# Tuning a minibinder against the antirestriction protein KlcA

One methionine of KlcA, an antirestriction protein from Enterobacteriaceae, meets this 66-residue minibinder in two ways. Its backbone pairs with the binder's strand, while its side chain lies against the binder's third helix.

Target sequence: MVFESMLYQQMKGLCREYRGAYWLMWELSNGGFYMAPGRRDEMLNIEAMNYFSGQMSADAAGITACLYLYSHLSFHTEGADQERFSRLYHSLRDWACEHDEKEAILAAID

Starting binder: DKTPIKEVDLTKEEVEEIVSRLRKLSESELRSKMKENIDIMFEDPSMFPEELIIIALILALLEQSQ

Computed backbone of the complex, before any changes:
Amino acid sequence: MVFESMLYQQMKGLCREYRGAYWLMWELSNGGFYMAPGRRDEMLNIEAMNYFSGQMSADAAGITACLYLYSHLSFHTEGADQERFSRLYHSLRDWACEHDEKEAILAAID
Amino acid sequence: DKTPIKEVDLTKEEVEEIVSRLRKLSESELRSKMKENIDIMFEDPSMFPEELIIIALILALLEQSQ
């Protein structure tokens, strides 16, 4: 299959090894949301468009993919929708700054 | 903290079927459908996971055509 969700496409762009379709949706205490592959502790090899290359857990990779997706959607929408996706981006980014793998996540989205 | 709210279990076949239906739409129809799904996502939070997936698929198709 060549095309799947934009989230799945972001994962395939970040990690050529990704093959799963099972996802967990998470609501954050700060009001944010993200989705990540259900095998949270599985380590994935990530190659981001900013030339980041390294390993992160499936959970961290899902956070990374959602950050790219929300940013991309904020550039492709206007007005209230743009503000909503920007808010989702910043809420998830704040969460990522306190994640155990924050260095890898922040490097991948730099 | 975070709380799991939904498990999304999409098979490869299910995603292929959704993409197949979306590929039949013109660029303008895809953009209109993306806006409709965005509106639903923010009006009904229980639909957030399903709508986000559809929105992401539409965006990927639009970018592929460029």

Every structure and binding effect described here is computed, not measured. Each variant is built on and compared with the reference, the best design so far.

## R23→Y and K35→Y

Binder R23 rests on target F3, and binder K35 forms a salt bridge with target D81. Put simply, two tyrosines here make the binder stick less tightly in the prediction. The variant cannot be placed reliably, so losing the salt bridge is only a possible cause.

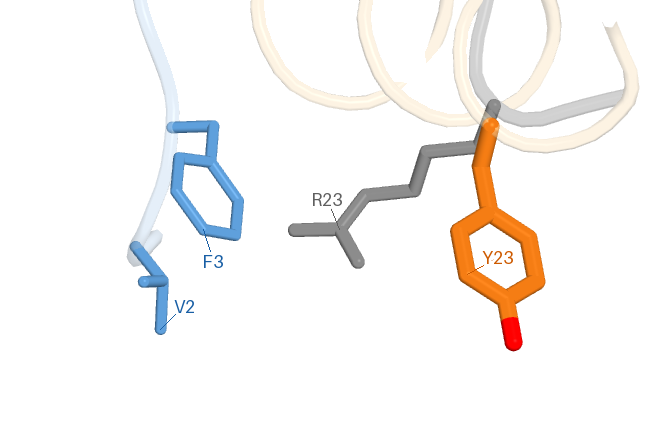
R23→Y overlaid on the earlier pose, with the old side chain gray, the new one orange, and target V2 and F3 blue. These views use one predicted model apiece and draw its polar contacts as dashes; the description keeps to bonds found in a majority of the models.

## R23→I and Q64→D

Binder R23 and Q64 both touch target F3. In this model, the mutations appear to leave the binder worse at binding. The pose shifts, I23 meets target L7 and Y8, and D64 only grazes target M49. With so much rearranged, neither mutation can be singled out.

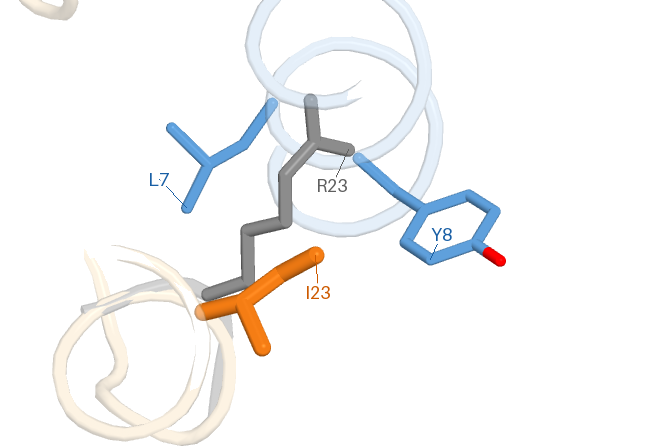
R23→I near target L7 and Y8, with the old binder overlaid on the new pose.

## D1→E

Binder D1 hydrogen-bonds through its backbone to target S29. Predicted affinity after the mutation: about unchanged. Glutamate keeps both the charge and the backbone bonds, which probably explains the tolerance.

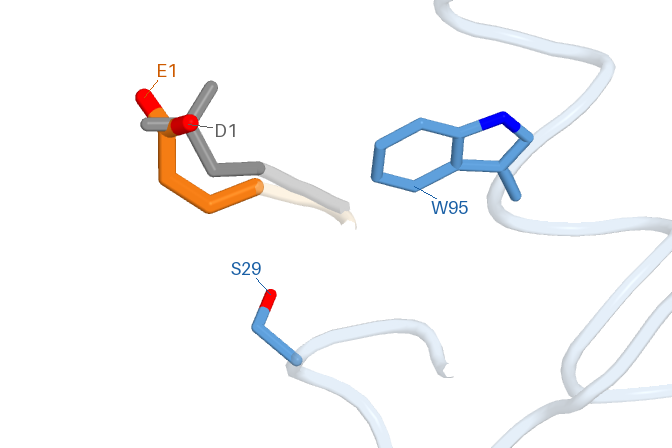
D1→E beside target S29 and W95.

## V8→I and P49→A

Binder V8 pairs with the backbone of target W23, and binder P49 touches the shared methionine, target M25. Together, the mutations are predicted to make the binder stick more tightly, and this variant becomes the reference.

Both contacts persist, so they do not explain the gain. Alanine may suit the third helix better than proline, or isoleucine may steady the strand.

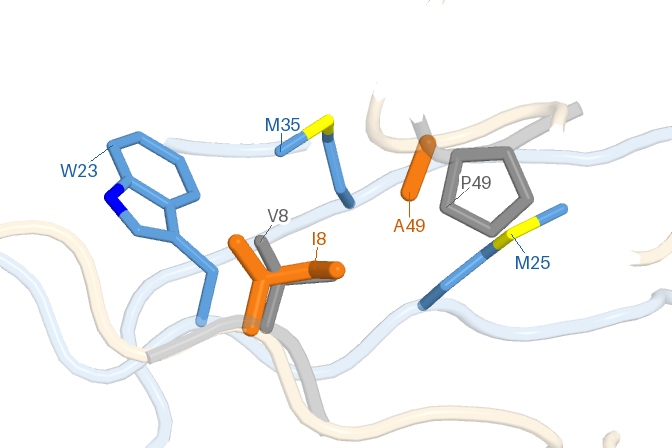
V8→I and P49→A with target W23, M25 and M35.

## R23→Q and I55→Q

In the new reference, R23 has no lasting target contact, while I55 leans on target L73. The modelled variant appears worse at binding. Q23 stays clear of the target and Q55 still reaches L73, but a polar amide is probably a poorer partner for that leucine.

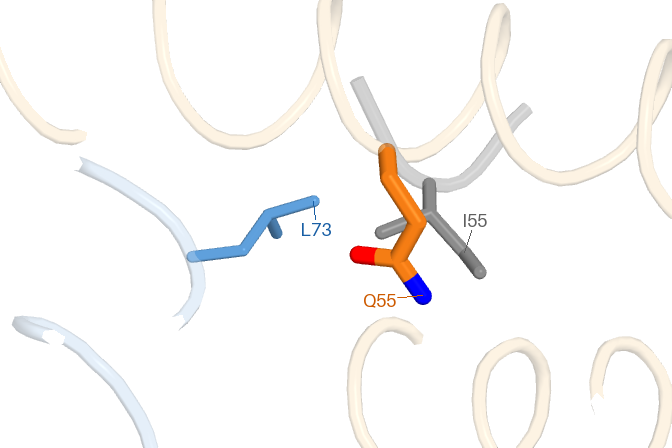
I55→Q beside target L73.

## A49→V and A56→K

These binder alanines sit against target M25 and L69, respectively. Computed affinity after enlarging both: reduced.

V49 adds target M35, and K56 adds target M6 and a hydrogen bond to H72. However, binder I53 and I55 lose their packing. The larger side chains may wedge the helix away, so new contacts need not mean a better fit.

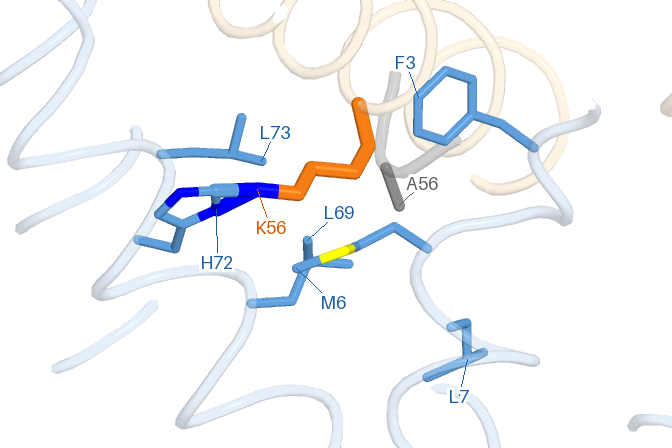
A56→K among target M6, L69, H72 and their neighbours.

## K2→V and I55→Y

Binder K2 lies against target W26, L28, Y34 and W95, hydrogen-bonding to Y34 and forming a salt bridge with D59. Binder I55 touches target L73. Put simply, the pair is predicted to make the binder stick far less tightly.

V2 keeps some packing but loses both polar links. Y55 spreads onto target L69 and H72, hydrogen-bonding to the latter. The missing lysine charge is a plausible cause, though tyrosine's bulk may contribute.

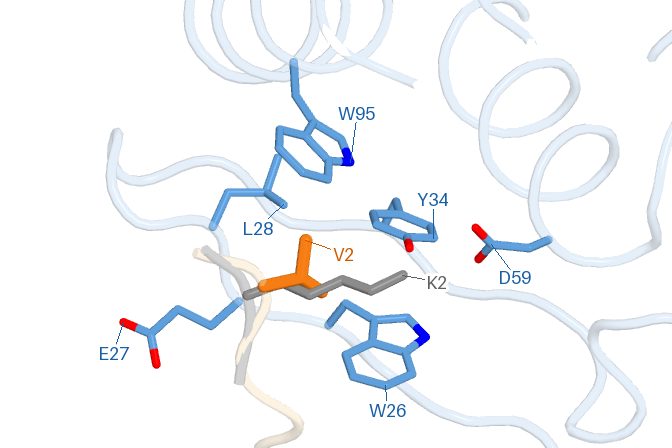
K2→V with target W26, L28, Y34, D59 and W95.

## I54→L and I55→V

Binder I54 makes no consistent target contact, while I55 meets target L73. In this model, the mutations leave the binder no better or worse at binding. L54 remains off the interface and V55 keeps the contact, suggesting that a smaller aliphatic side chain suffices.

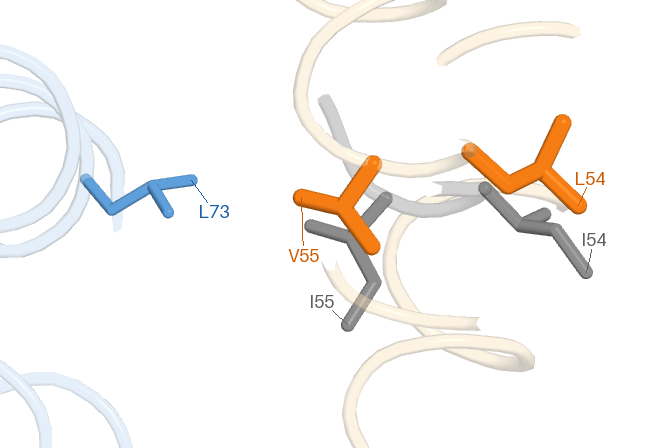
I54→L and I55→V with target L73.

## K2→R and I5→V

Binder K2 links the target's aromatic cluster to D59. Binder I5 pairs with target M25 and also touches E27 and F33. Expected affinity after both mutations: essentially unchanged.

R2 retains the bonds to target Y34 and D59, despite sitting near the positive R40, and V5 gives up only target F33. Preserving the charge and strand pairing seems to be enough.

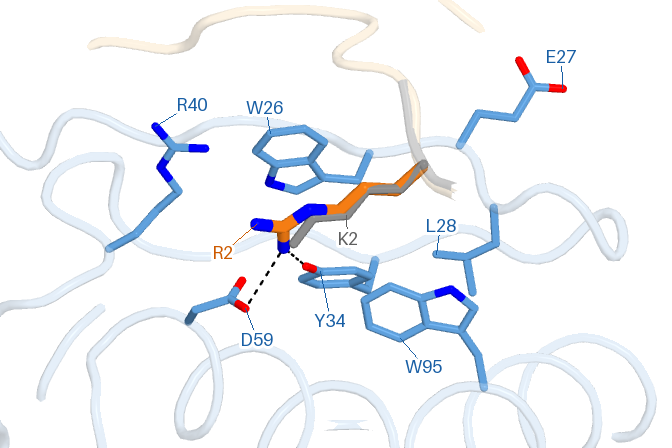
K2→R among target W26, Y34, R40, D59 and W95.

## P4→L and I8→V

Binder P4 rests on target W26, and I8 pairs with target W23. The variant is predicted to stick much as before. L4 adds target L24, and V8 keeps the backbone bond. Tolerating valine again hints that P49→A drove the earlier gain, although L4 could be masking a loss.

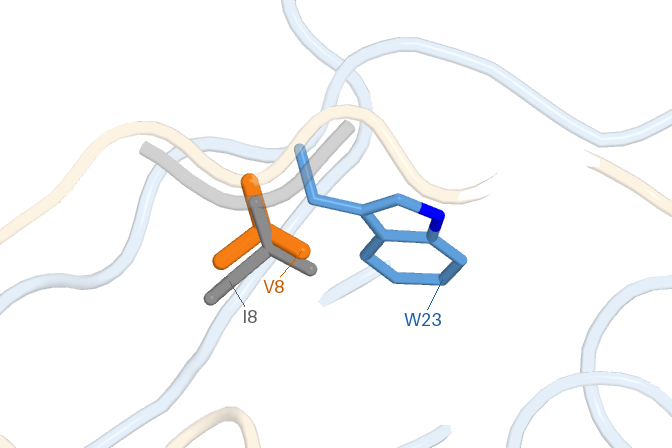
I8→V beside target W23.

## D1→N and D9→Y

Binder D1 bonds to target S29, while D9 only brushes target A21 and Y22. In this model, replacing both aspartates appears to leave the binder better at binding, and both mutations join the reference.

N1 keeps its backbone bonds. Y9 lies across target G20, A21 and Y22, and binder E7 gains a salt bridge to target R39. The ring's broad surface probably helps, though removing negative charge may matter too.

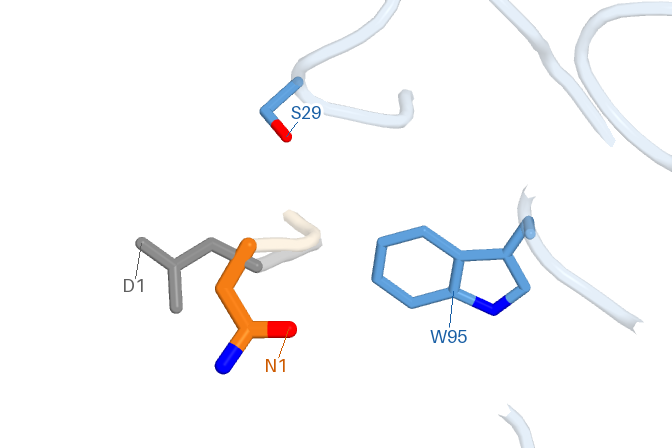
D1→N beside target S29 and W95.

## I53→R and L57→V

Binder I53 touches target M35, and L57 now has no stable partner on the target. Predicted affinity after the mutations: about the same. R53 moves to target M11 and V57 reaches target Y8, while binder E7 loses its salt bridge. Gains and losses may cancel.

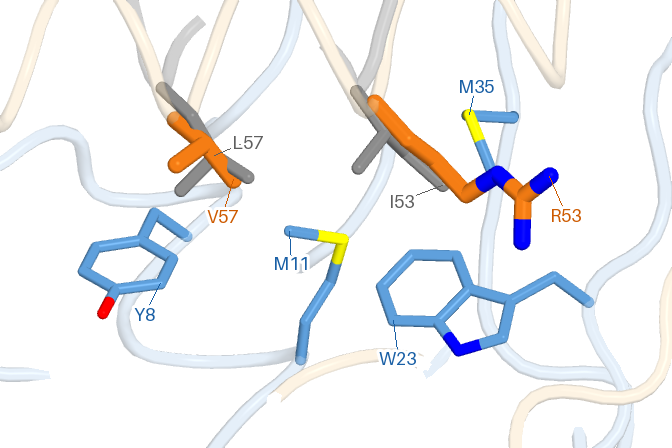
I53→R and L57→V with target Y8, M11, W23 and M35.

## I8→G

Binder I8 holds target W23 through a backbone hydrogen bond. Put simply, removing its side chain loosens the predicted grip. The bond survives, so the likely cost is flexibility: glycine favors a strand much less than branched isoleucine or valine does.

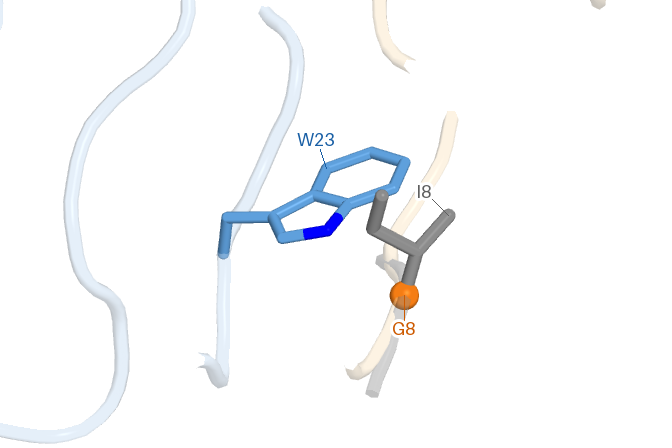
I8→G beside target W23.

## I5→F and I38→L

Binder I5 contacts target M25, E27 and F33, while I38, in the second helix, contacts target D81 and F85. The modelled variant appears far worse at binding.

F5 loses target F33 and L38 loses target D81, yet earlier variants shed each contact harmlessly. Binder L59 also leaves target H76. Poorly fitting shapes are a possible cause, but the contacts do not explain so large a drop.

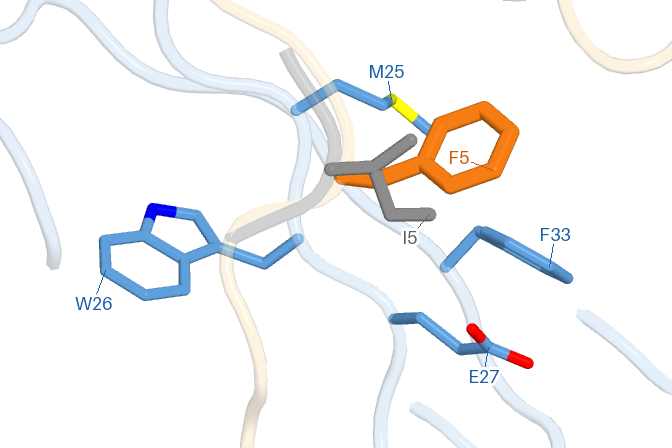
I5→F with target M25, W26, E27 and F33.

## Y9→Q and L57→H

Binder Y9 covers target G20, A21 and Y22, whereas L57 lacks a steady contact. Computed affinity after these mutations: reduced. Q9 merely skims that patch, H57 meets target E4, and binder E7 loses target R39. This supports a role for the tyrosine ring without isolating it.

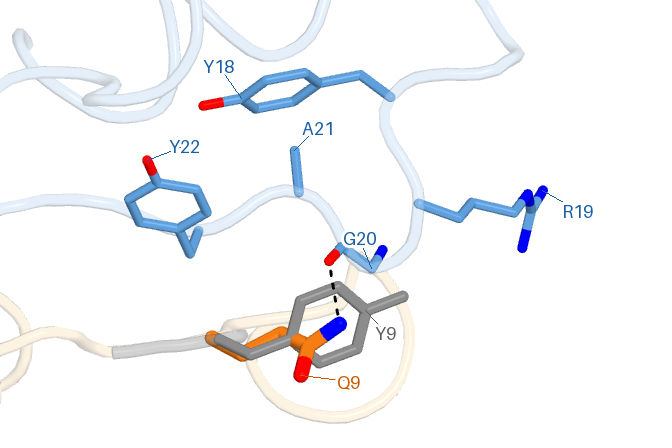
Y9→Q along target Y18 through Y22.

## F48→I

Binder F48 nestles against target M25, F33 and L88. Isoleucine is predicted to make the binder stick more tightly, so this variant becomes the reference.

I48 keeps target M25 and F33 but releases L88. Elsewhere, binder K12 reaches target M11, and binder A56 reaches target F3. The smaller side chain may let the helices settle more comfortably.

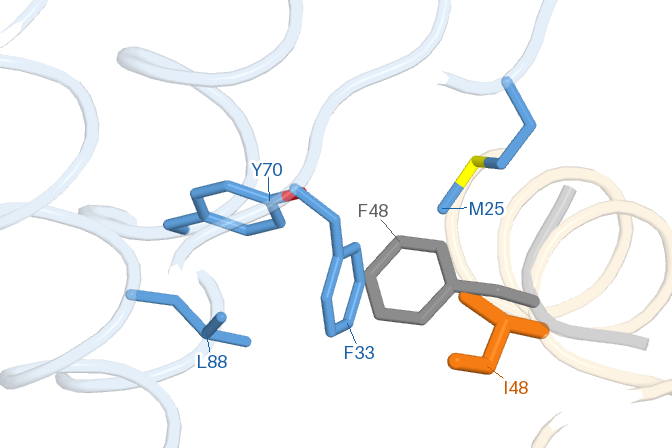
F48→I among target M25, F33, Y70 and L88.

## The resulting design: D1→N, V8→I, D9→Y, F48→I and P49→A

This last reference is the best design overall. Its interface is confidently modelled, and its predicted binding is far better than that of the starting binder.

Final sequence: NKTPIKEIYLTKEEVEEIVSRLRKLSESELRSKMKENIDIMFEDPSMIAEELIIIALILALLEQSQ

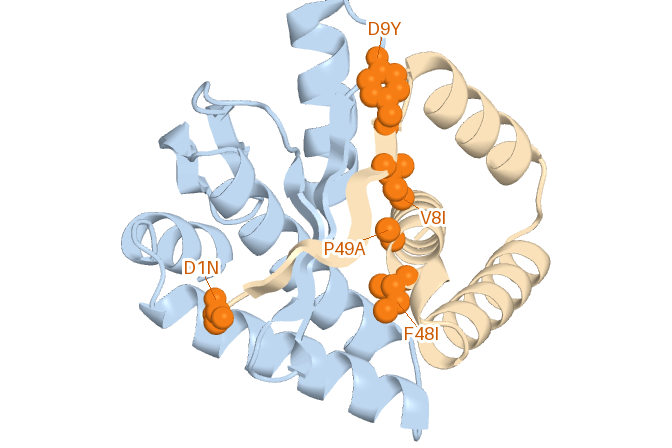
The final complex, with the target pale blue, the binder pale orange, and side chains that differ from the start as orange spheres.

## What KlcA wants from a binder

The predictions favor a binder whose first ten residues run along target A21 to S29, held by backbone hydrogen bonds. Within that stretch, they favor lysine or arginine at position 2 to reach target Y34 and D59, isoleucine or valine at 5 and 8, and probably tyrosine at 9.

On the binder's third helix, they favor modest hydrophobic side chains: isoleucine at 48, alanine at 49 and 56, and isoleucine or valine at 55. The best design also keeps I38, M41 and F42 around target F85, K35 paired with target D81, and L52 and L59 along the target helix spanning L69 to H76.

Glycine at binder position 8 is the clearest thing to avoid. Other warnings come from paired mutations and are less certain: removing the positive charge at 2 or 35, putting an aromatic ring at 5 or 55, swapping in leucine at 38, and placing long polar side chains at 55 or 56.